The target is thioredoxin from Kurthia, with the sequence MSILHITNPQQINEQVATNKMVVLNFWATWCGPCRMFAEVLEQLDDNNDDIQVLKVNVDEHPEISEKFDVMGIPHTRVILNNSMYEPLVGHIPLEQLEPMLRSEIDGQ

The starting nanobody, numbered sequentially along its chain, is QVQLVESGGGVVQPGRSLRLSCAASGSTSNIQVMGWYRQAPGKQRELVASIIVGSGSTNYADSVKGRFTISRDNSKNTMYLQMNSLKPEDTAVYYCYAAVADSSSRYGGSIIYYWGQGTQVTVSS

Predicted structure:
């Protein structure tokens, strides 16, 4: 499964409807912490077939960022079974992020 | 915390110029990017122009390229948007923003956005 770059909100709805967990990440090219977090997201996607990572460039799509009340980046929303979790803001190491997400998926 | 105050909006005829200002105060040493968004009635918010504080690199929306110039006064923590050859399509509320590195993060950090309250620009005959 590969990371998808979102250009409109309908793409988000489609992915939420077809995947158990969606990880929606807001980023910008000039954002140092976002570049570091991109490596974490690549590994998360590589390691987990039941997690679809979506990325939104906030400079290209400020209208999407506004809808999700993005106040800082990297900004991450986790959606599991159509339920959206509170935002995670900032770089989070894989060693923290992945077990957190696995716990939510497997705790069903 | 960063506070942003816009000024310079107004009503002008097509073809005329305006200069918007955005003064930053507070904890300004970690500002990474400053810029302008605009939102016209019935339209979605769009990025107009931005400047990377360290390098001075600028970015512009295609619709304003060649007409608008973003700049920053190093001594005053003030950003400007020079808007030349204004068109009715430029009518919008213009919002200044600053993207600030959050030095309190332990994991590589984050960038936090601060916004002004907006200034109206109206271009009409």
């Amino acid at each position: 499964m590969s990371i998808l770059h979102i250009t409109n909100p309908q793409q988000i709805n489609e992915q939420v409807a077809t995947n158990k967990m969606v990880v929606l990440n807001f980023w910008a090219t000039w954002c140092g912490p976002c570049r570091m977090f991109a490596e974490v997201l690549e590994q998360l996607d590589d390691n987990n077939d039941d997690i679809q990572v979506l990325k939104v460039n906030v400079d290209e799509h400020p209208e999407i960022s506004e809808k999700f009340d993005v106040m800082g980046i990297p900004h991450t929303r986790v959606i599991l079974n159509n339920s959206m979790y509170e935002p995670l803001v900032g770089h989070i190491p894989l060693e923290q992020l992945e077990p957190m997400l696995r716990s939510e998926i497997d705790g069903q | 915390q960063v506070q942003l105050v816009e000024s310079g909006g107004g009503v002008v005829q097509p073809g005329r110029s305006l200069r918007l200002s955005c003064a930053a105060s507070g904890s300004t040493s970690n500002i990474q990017v400053m810029g302008w968004y605009r939102q016209a009635p019935g339209k979605q918010r769009e990025l107009v122009a931005s400047i990377i504080v360290g390098s001075g690199s600028t970015n512009y929306a295609d619709s304003v390229k060649g007409r608008f110039t973003i700049s920053r006064d190093n001594s005053k923590n003030t950003m400007y948007l020079q808007m030349n050859s204004l068109k009715p399509e430029d009518t919008a509320v213009y919002y200044c923003y600053a993207a600030v590195a959050d030095s309190s993060s332990r994991y590589g950090g984050s960038i936090i956005y601060y916004w002004g309250q907006g200034t109206q620009v109206t271009v009409s005959s």

All structures described here are computed models, and the outcomes drawn from them are predictions rather than measurements.

The first trial makes three CDR3 edits to the starting design: G109->P, S110->A and I112->Y. G109 forms a backbone hydrogen bond with target H91, S110 lies loosely against target P33, I73, P74, V89 and G90, and I112 grazes target M71 and G72. The variant ranks better and becomes the reference, the design on which new edits are made and judged. P109 keeps the hydrogen bond and adds contact with P33, Y112 rests against G72 and V89, and A110 sits much as serine did. Binder Y107 also shifts from target P93 and Q96 to L88 and I92. A stiffer loop and more nonpolar contact may both contribute, but no single edit can be credited.

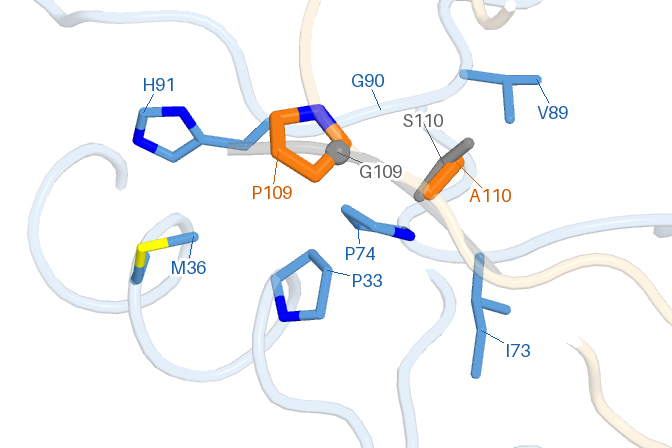
G109->P and S110->A near target P33, I73, V89 and H91, with old side chains in gray, new ones in orange and target residues in blue. These views use one predicted model apiece and draw its polar contacts as dashes; the text goes by what most predictions agree on, which may be fewer bonds.

The second trial, A101->Y, changes a CDR3 alanine that has no steady contact with the target. Predicted affinity increases, and the edit joins the reference. Y101 reaches target P33, in the WCGPC active-site motif. Aromatic rings stack well against proline, which probably explains the gain.

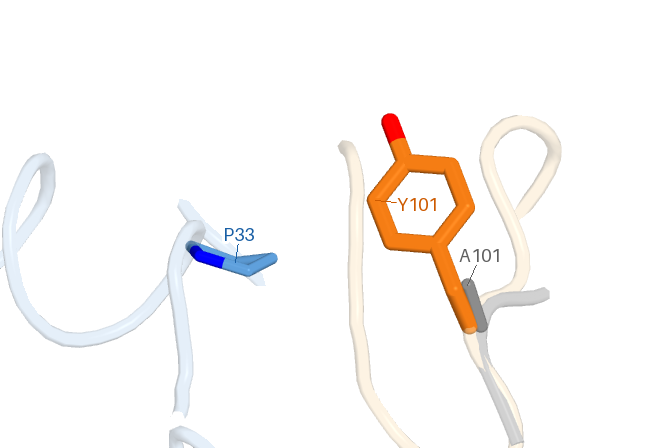
A101->Y beside target P33.

In the third trial, Y112->V replaces the tyrosine lying against target G72 and V89. This variant ranks worse. V112 only brushes M71 and G72, and although binder Y113 gains contact with both, V89 is out of reach. Valine seems too short to cover this patch.

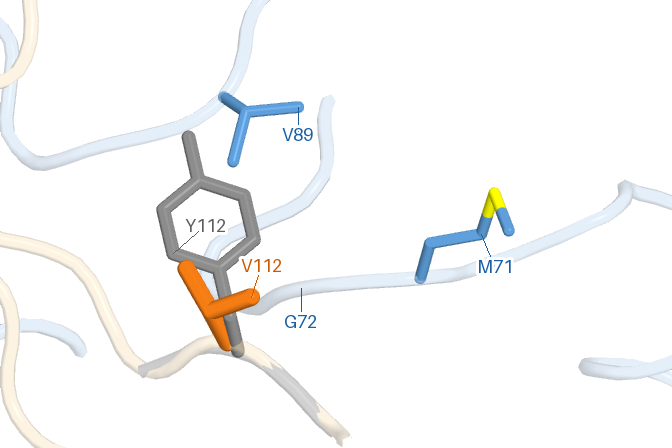
Y112->V with target M71, G72 and V89.

The fourth trial is I111->L, at a CDR3 residue that contacts target W30, C31, P33 and I73 and forms a backbone hydrogen bond with I73. The edit is predicted to be neutral and is not kept. L111 retains W30, C31 and the hydrogen bond but loses side-chain contact with P33 and I73. In the framework, binder Y37 gains a hydrogen bond to target D59, and binder R45 a salt bridge with target E66. These may offset the losses, or the site may simply tolerate either aliphatic shape.

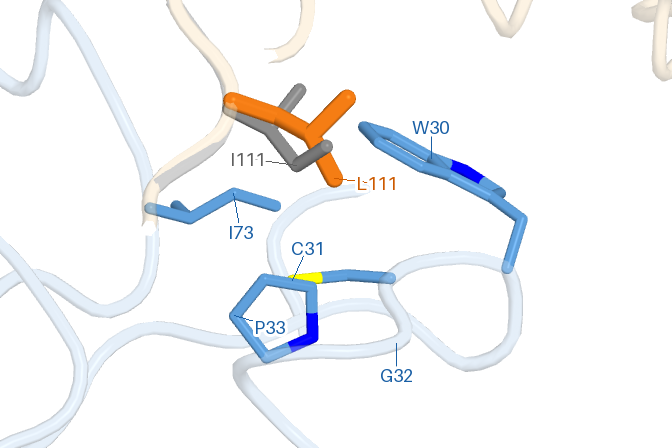
I111->L among target W30, C31, P33 and I73.

The fifth trial combines Q32->R, P109->G and Y112->I. Q32, in CDR1, has no steady target contact, while P109 touches target P33 and Y112 touches G72 and V89. The variant is predicted to bind far worse. R32 finds no partner, G109 keeps its hydrogen bond to H91 but loses P33, and I112 merely skims M71 and G72. Undoing the two earlier edits is the likely cause, although an effect of the arginine cannot be excluded.

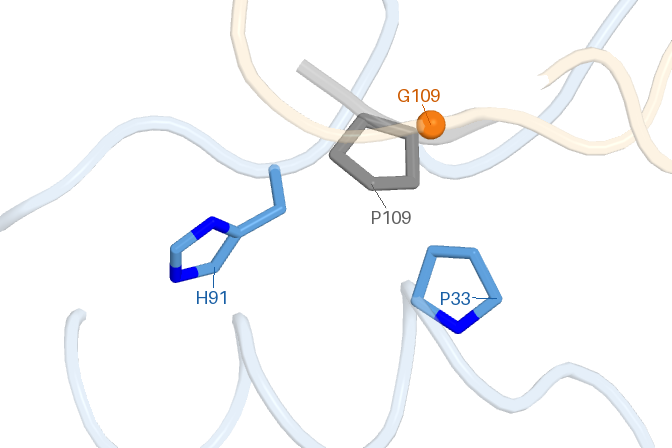
P109->G beside target P33 and H91.

The sixth trial pairs V33->L in CDR1 with I111->V. Both old residues contact target W30, and I111 also meets C31, P33 and I73. The pair is predicted to be beneficial, and both edits enter the reference. L33 still lies against W30, while V111 keeps W30, I73 and the backbone hydrogen bond but gives up C31 and P33. The contacts do not explain the gain. One side chain growing as the other shrinks may improve the fit around W30, but neither edit is tested alone.

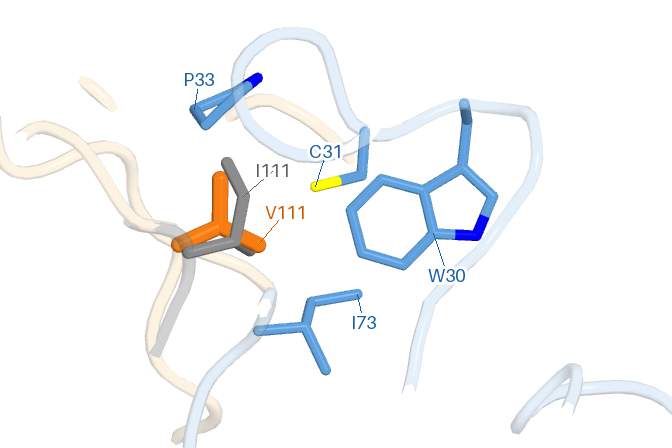
I111->V with target W30, C31, P33 and I73.

The seventh trial introduces L33->F, at a contact with target W30, and Y112->Q, at the contact with G72 and V89. Predicted affinity decreases sharply. F33 stays on W30, but Q112 makes only glancing contact with M71, G72 and V89, and binder V111 and Y113 both lose their side-chain contact with target I73. A polar amide may suit this nonpolar patch poorly, or phenylalanine may crowd W30; the trial cannot separate the two.

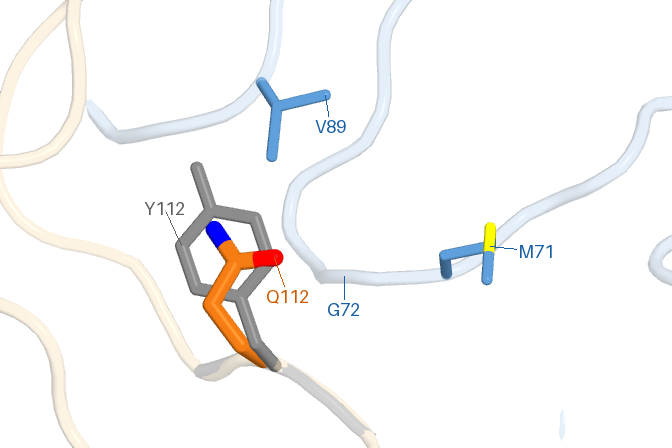
Y112->Q near target M71, G72 and V89.

In the eighth trial, Y113->R alters a CDR3 tyrosine that contacts target W30, M71 and I73 and forms a backbone hydrogen bond with M71. The edit is expected to hurt. R113 keeps W30 and forms a salt bridge with target D59, but loses M71, I73 and the hydrogen bond. Binder I52, V111 and Y112 also lose contact with W30, I73 and V89, respectively. The new charge pair apparently cannot replace the fit of the ring.

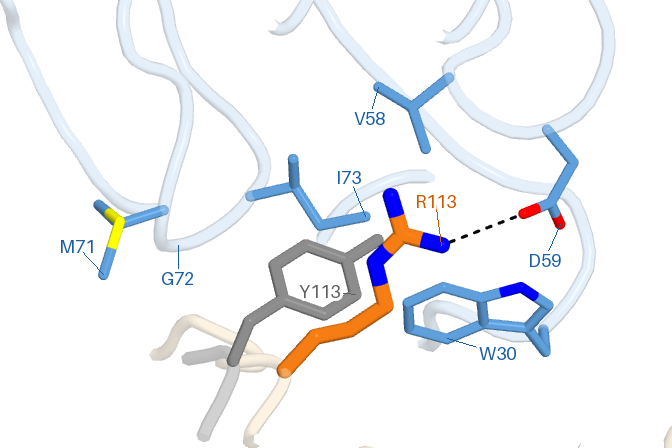
Y113->R among target W30, D59, M71 and I73.

The ninth trial, Y113->L, places an aliphatic side chain at the same junction of target W30, M71 and I73. It ranks worse than the reference. L113 preserves the backbone hydrogen bond and the W30 contact, yet its side chain no longer meets M71 or I73. Together with the arginine result, this suggests that the site needs a broad ring spanning these residues, and that hydrophobicity alone is insufficient.

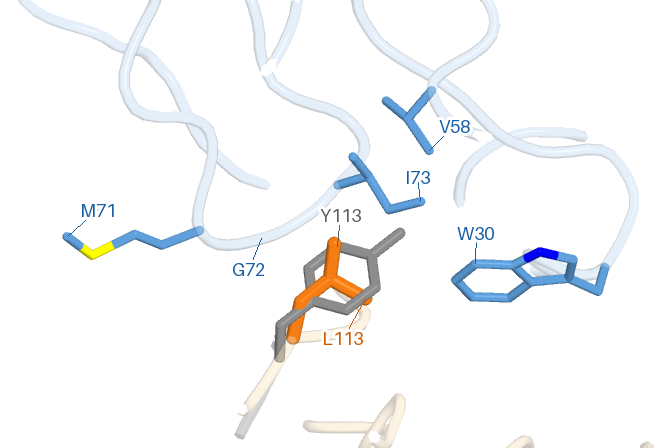
Y113->L with target W30, M71 and I73.

The tenth trial, A110->L, enlarges a CDR3 residue in light contact with target P33, I73, P74, V89 and G90. The variant is predicted to bind far worse, and its model gives no reliable binding position from which to read contacts. Alanine is surrounded by target residues, so leucine probably has no room and displaces the loop.

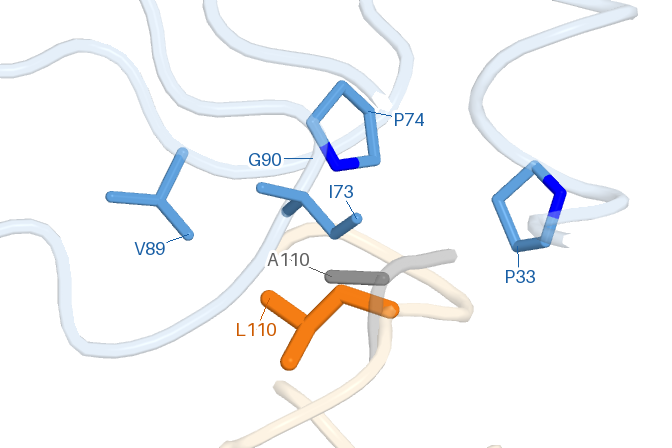
A110->L amid target P33, I73, P74, V89 and G90.

The eleventh trial makes Y107->L, P109->Y and Y113->N, all in CDR3. Y107 lies against target L88 and I92, P109 against P33, and Y113 against W30, M71 and I73. The combination ranks far worse, and the nanobody cannot be placed on the target with confidence. Removing two aromatic contacts along with the proline's constraint plausibly unsettles the whole loop, though each edit's share is unknown.

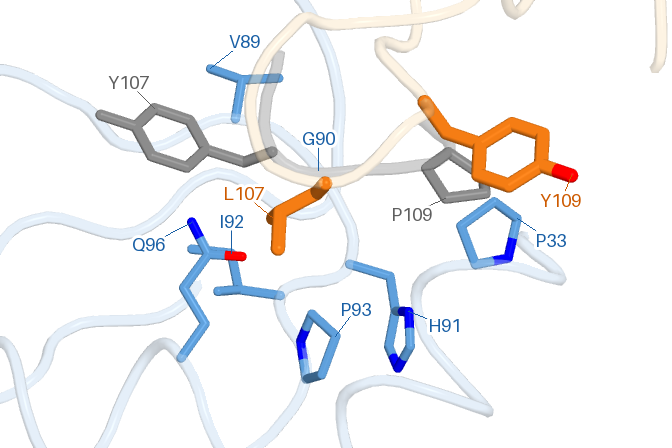
Y107->L and P109->Y, laid onto the reference's pose, near target P33, H91, I92 and Q96.

The twelfth trial joins V111->M to Y113->L. Both old residues touch target W30 and I73, and Y113 also touches M71. Together the edits are predicted to be deleterious. M111 reaches W30, C31 and P33, and both backbone hydrogen bonds survive, but neither side chain meets I73. Since Y113->L ranks worse alone, it may account for the loss, and methionine does not make up for it.

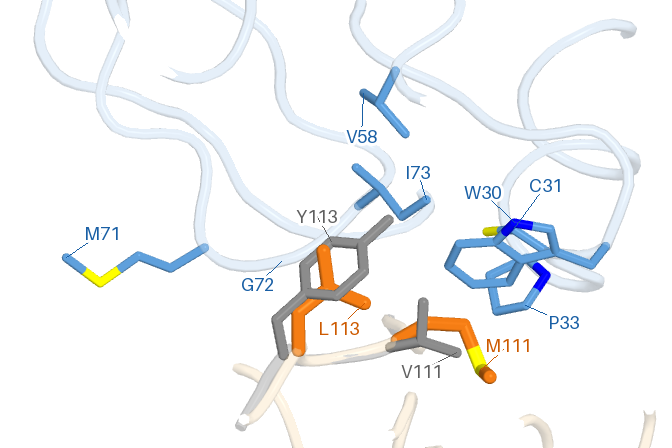
V111->M and Y113->L with target W30, C31, P33, M71 and I73.

In the thirteenth trial, Y112->M exchanges the ring over target G72 and V89 for a flexible chain. Predicted affinity is about unchanged, and the reference keeps its tyrosine. M112 holds G72 but not V89, while binder P109 gains contact with target H91 and binder Y113 with G72. Given the valine result, a long, largely nonpolar side chain reaching G72 seems to matter more than aromaticity.

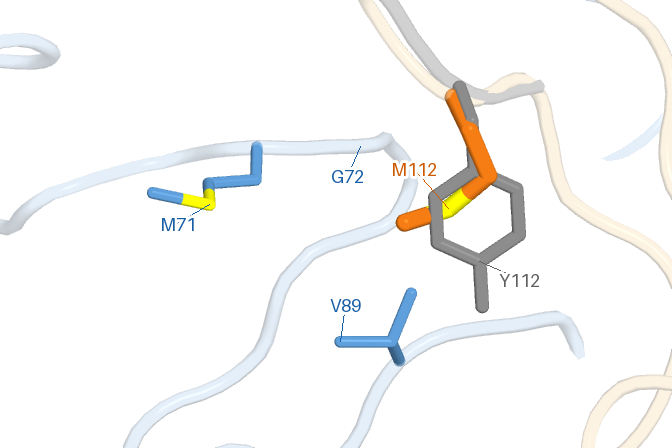
Y112->M beside target M71, G72 and V89.

The fourteenth trial is P109->V, where proline touches target P33 and forms a backbone hydrogen bond with H91. The edit is predicted to be strongly deleterious. V109 keeps both interactions, and binder S105 even gains a hydrogen bond to the backbone of target V89, so the contacts offer no explanation. Proline may instead hold CDR3 in a suitable shape, which would also fit the poor rankings of the variants that introduce glycine or tyrosine here.

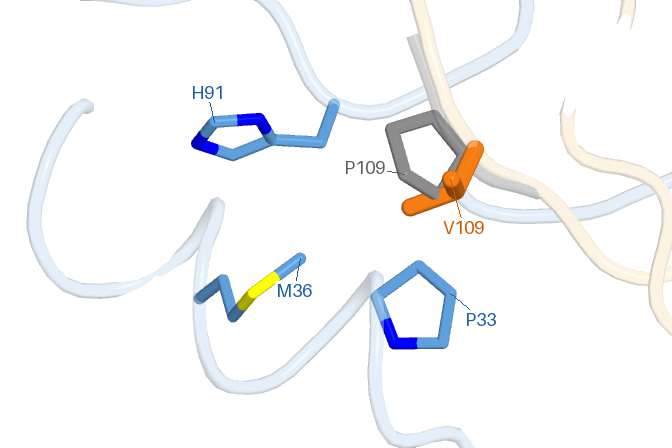
P109->V near target P33, M36 and H91.

The fifteenth trial, A110->F, puts an aromatic ring where alanine lightly touches target P33, I73, P74, V89 and G90. It ranks far worse, with no dependable model of the bound state. As with leucine, the likely cause is crowding: the slight contacts of alanine do not appear to mean that there is space to fill.

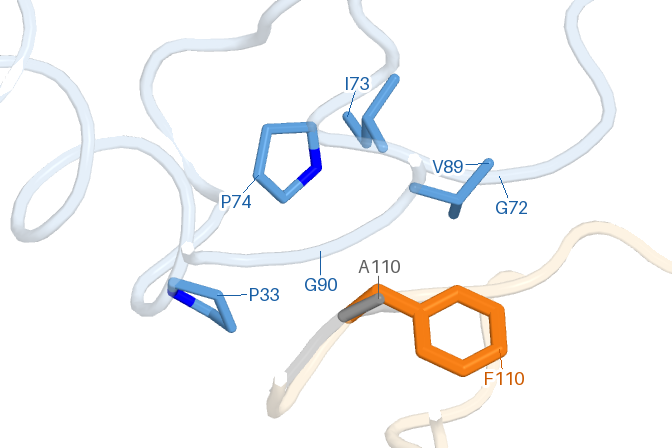
A110->F amid target P33, G72, I73, P74, V89 and G90.

The sixteenth trial, Y101->E, replaces the ring resting on target P33. The variant is predicted to bind worse. E101 hardly reaches P33, and its carboxylate is a poor partner for a nonpolar proline. Alanine also ranks below tyrosine here, which supports the inference that covering P33 is what counts.

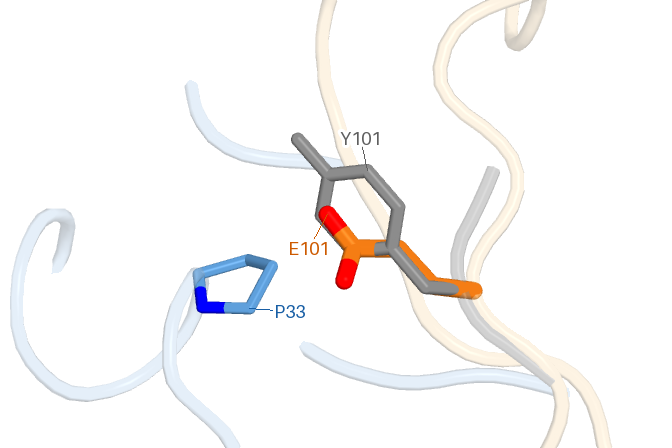
Y101->E beside target P33.

In the seventeenth trial, G108->Q adds a side chain to a CDR3 glycine that skirts target V89, G90 and H91. The edit is expected to hurt considerably. Q108 makes only the same faint contacts, while binder Y107 loses target L88 and I92, and V111 trades I73 for P33. Glycine probably permits a backbone turn or a close approach that glutamine cannot adopt.

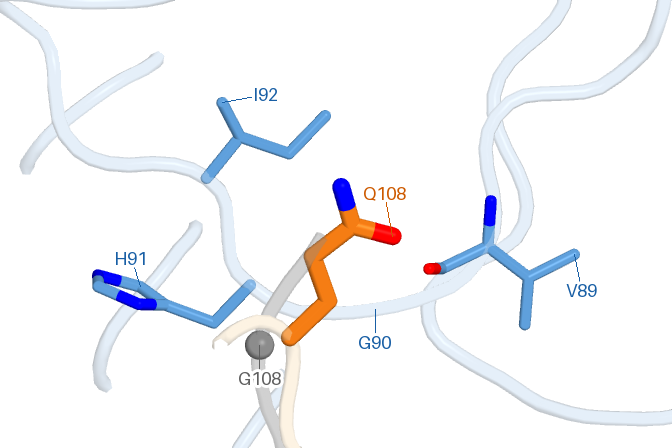
G108->Q along target V89, G90, H91 and I92.

The best design overall is the reference set in the sixth trial. It carries V33->L, A101->Y, G109->P, S110->A, I111->V and I112->Y, ranks far better than the start, and has a confidently modelled interface. Its sequence is QVQLVESGGGVVQPGRSLRLSCAASGSTSNIQLMGWYRQAPGKQRELVASIIVGSGSTNYADSVKGRFTISRDNSKNTMYLQMNSLKPEDTAVYYCYAAVYDSSSRYGPAVYYYWGQGTQVTVSS

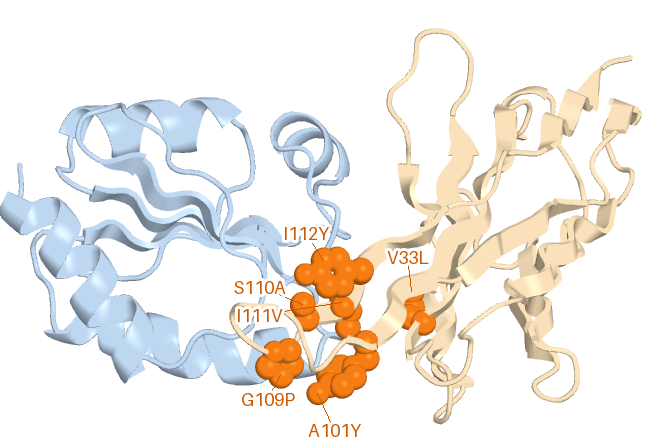
The final complex, with the target in pale blue, the binder in pale orange and side chains that differ from the start as orange spheres.

For this target, the predictions favor a CDR3 that forms backbone hydrogen bonds from positions 109, 111 and 113 to target H91, I73 and M71, flanked by nonpolar contacts. Target W30 is the hub, met by binder L33, I52, A99, V111 and Y113. Tyrosine is preferred at 113, where it spans W30, M71 and I73, and at 101, where it covers target P33. Position 112 suits a long, largely nonpolar residue such as tyrosine or methionine, and 111 accepts valine, isoleucine or leucine. The loop appears to need glycine at 108, proline at 109 and a small residue such as alanine at 110. Y107 against target L88 and I92 is never tested alone, and the framework contacts of Y37, Q44, R45 and L47 with target P62, E63, E66 and D59 are never edited, so their importance remains open.

The predictions disfavor bulk at 110, glutamine at 108, replacement of P109, a short side chain at 112, and giving up the ring at 101 or 113, even in exchange for a salt bridge.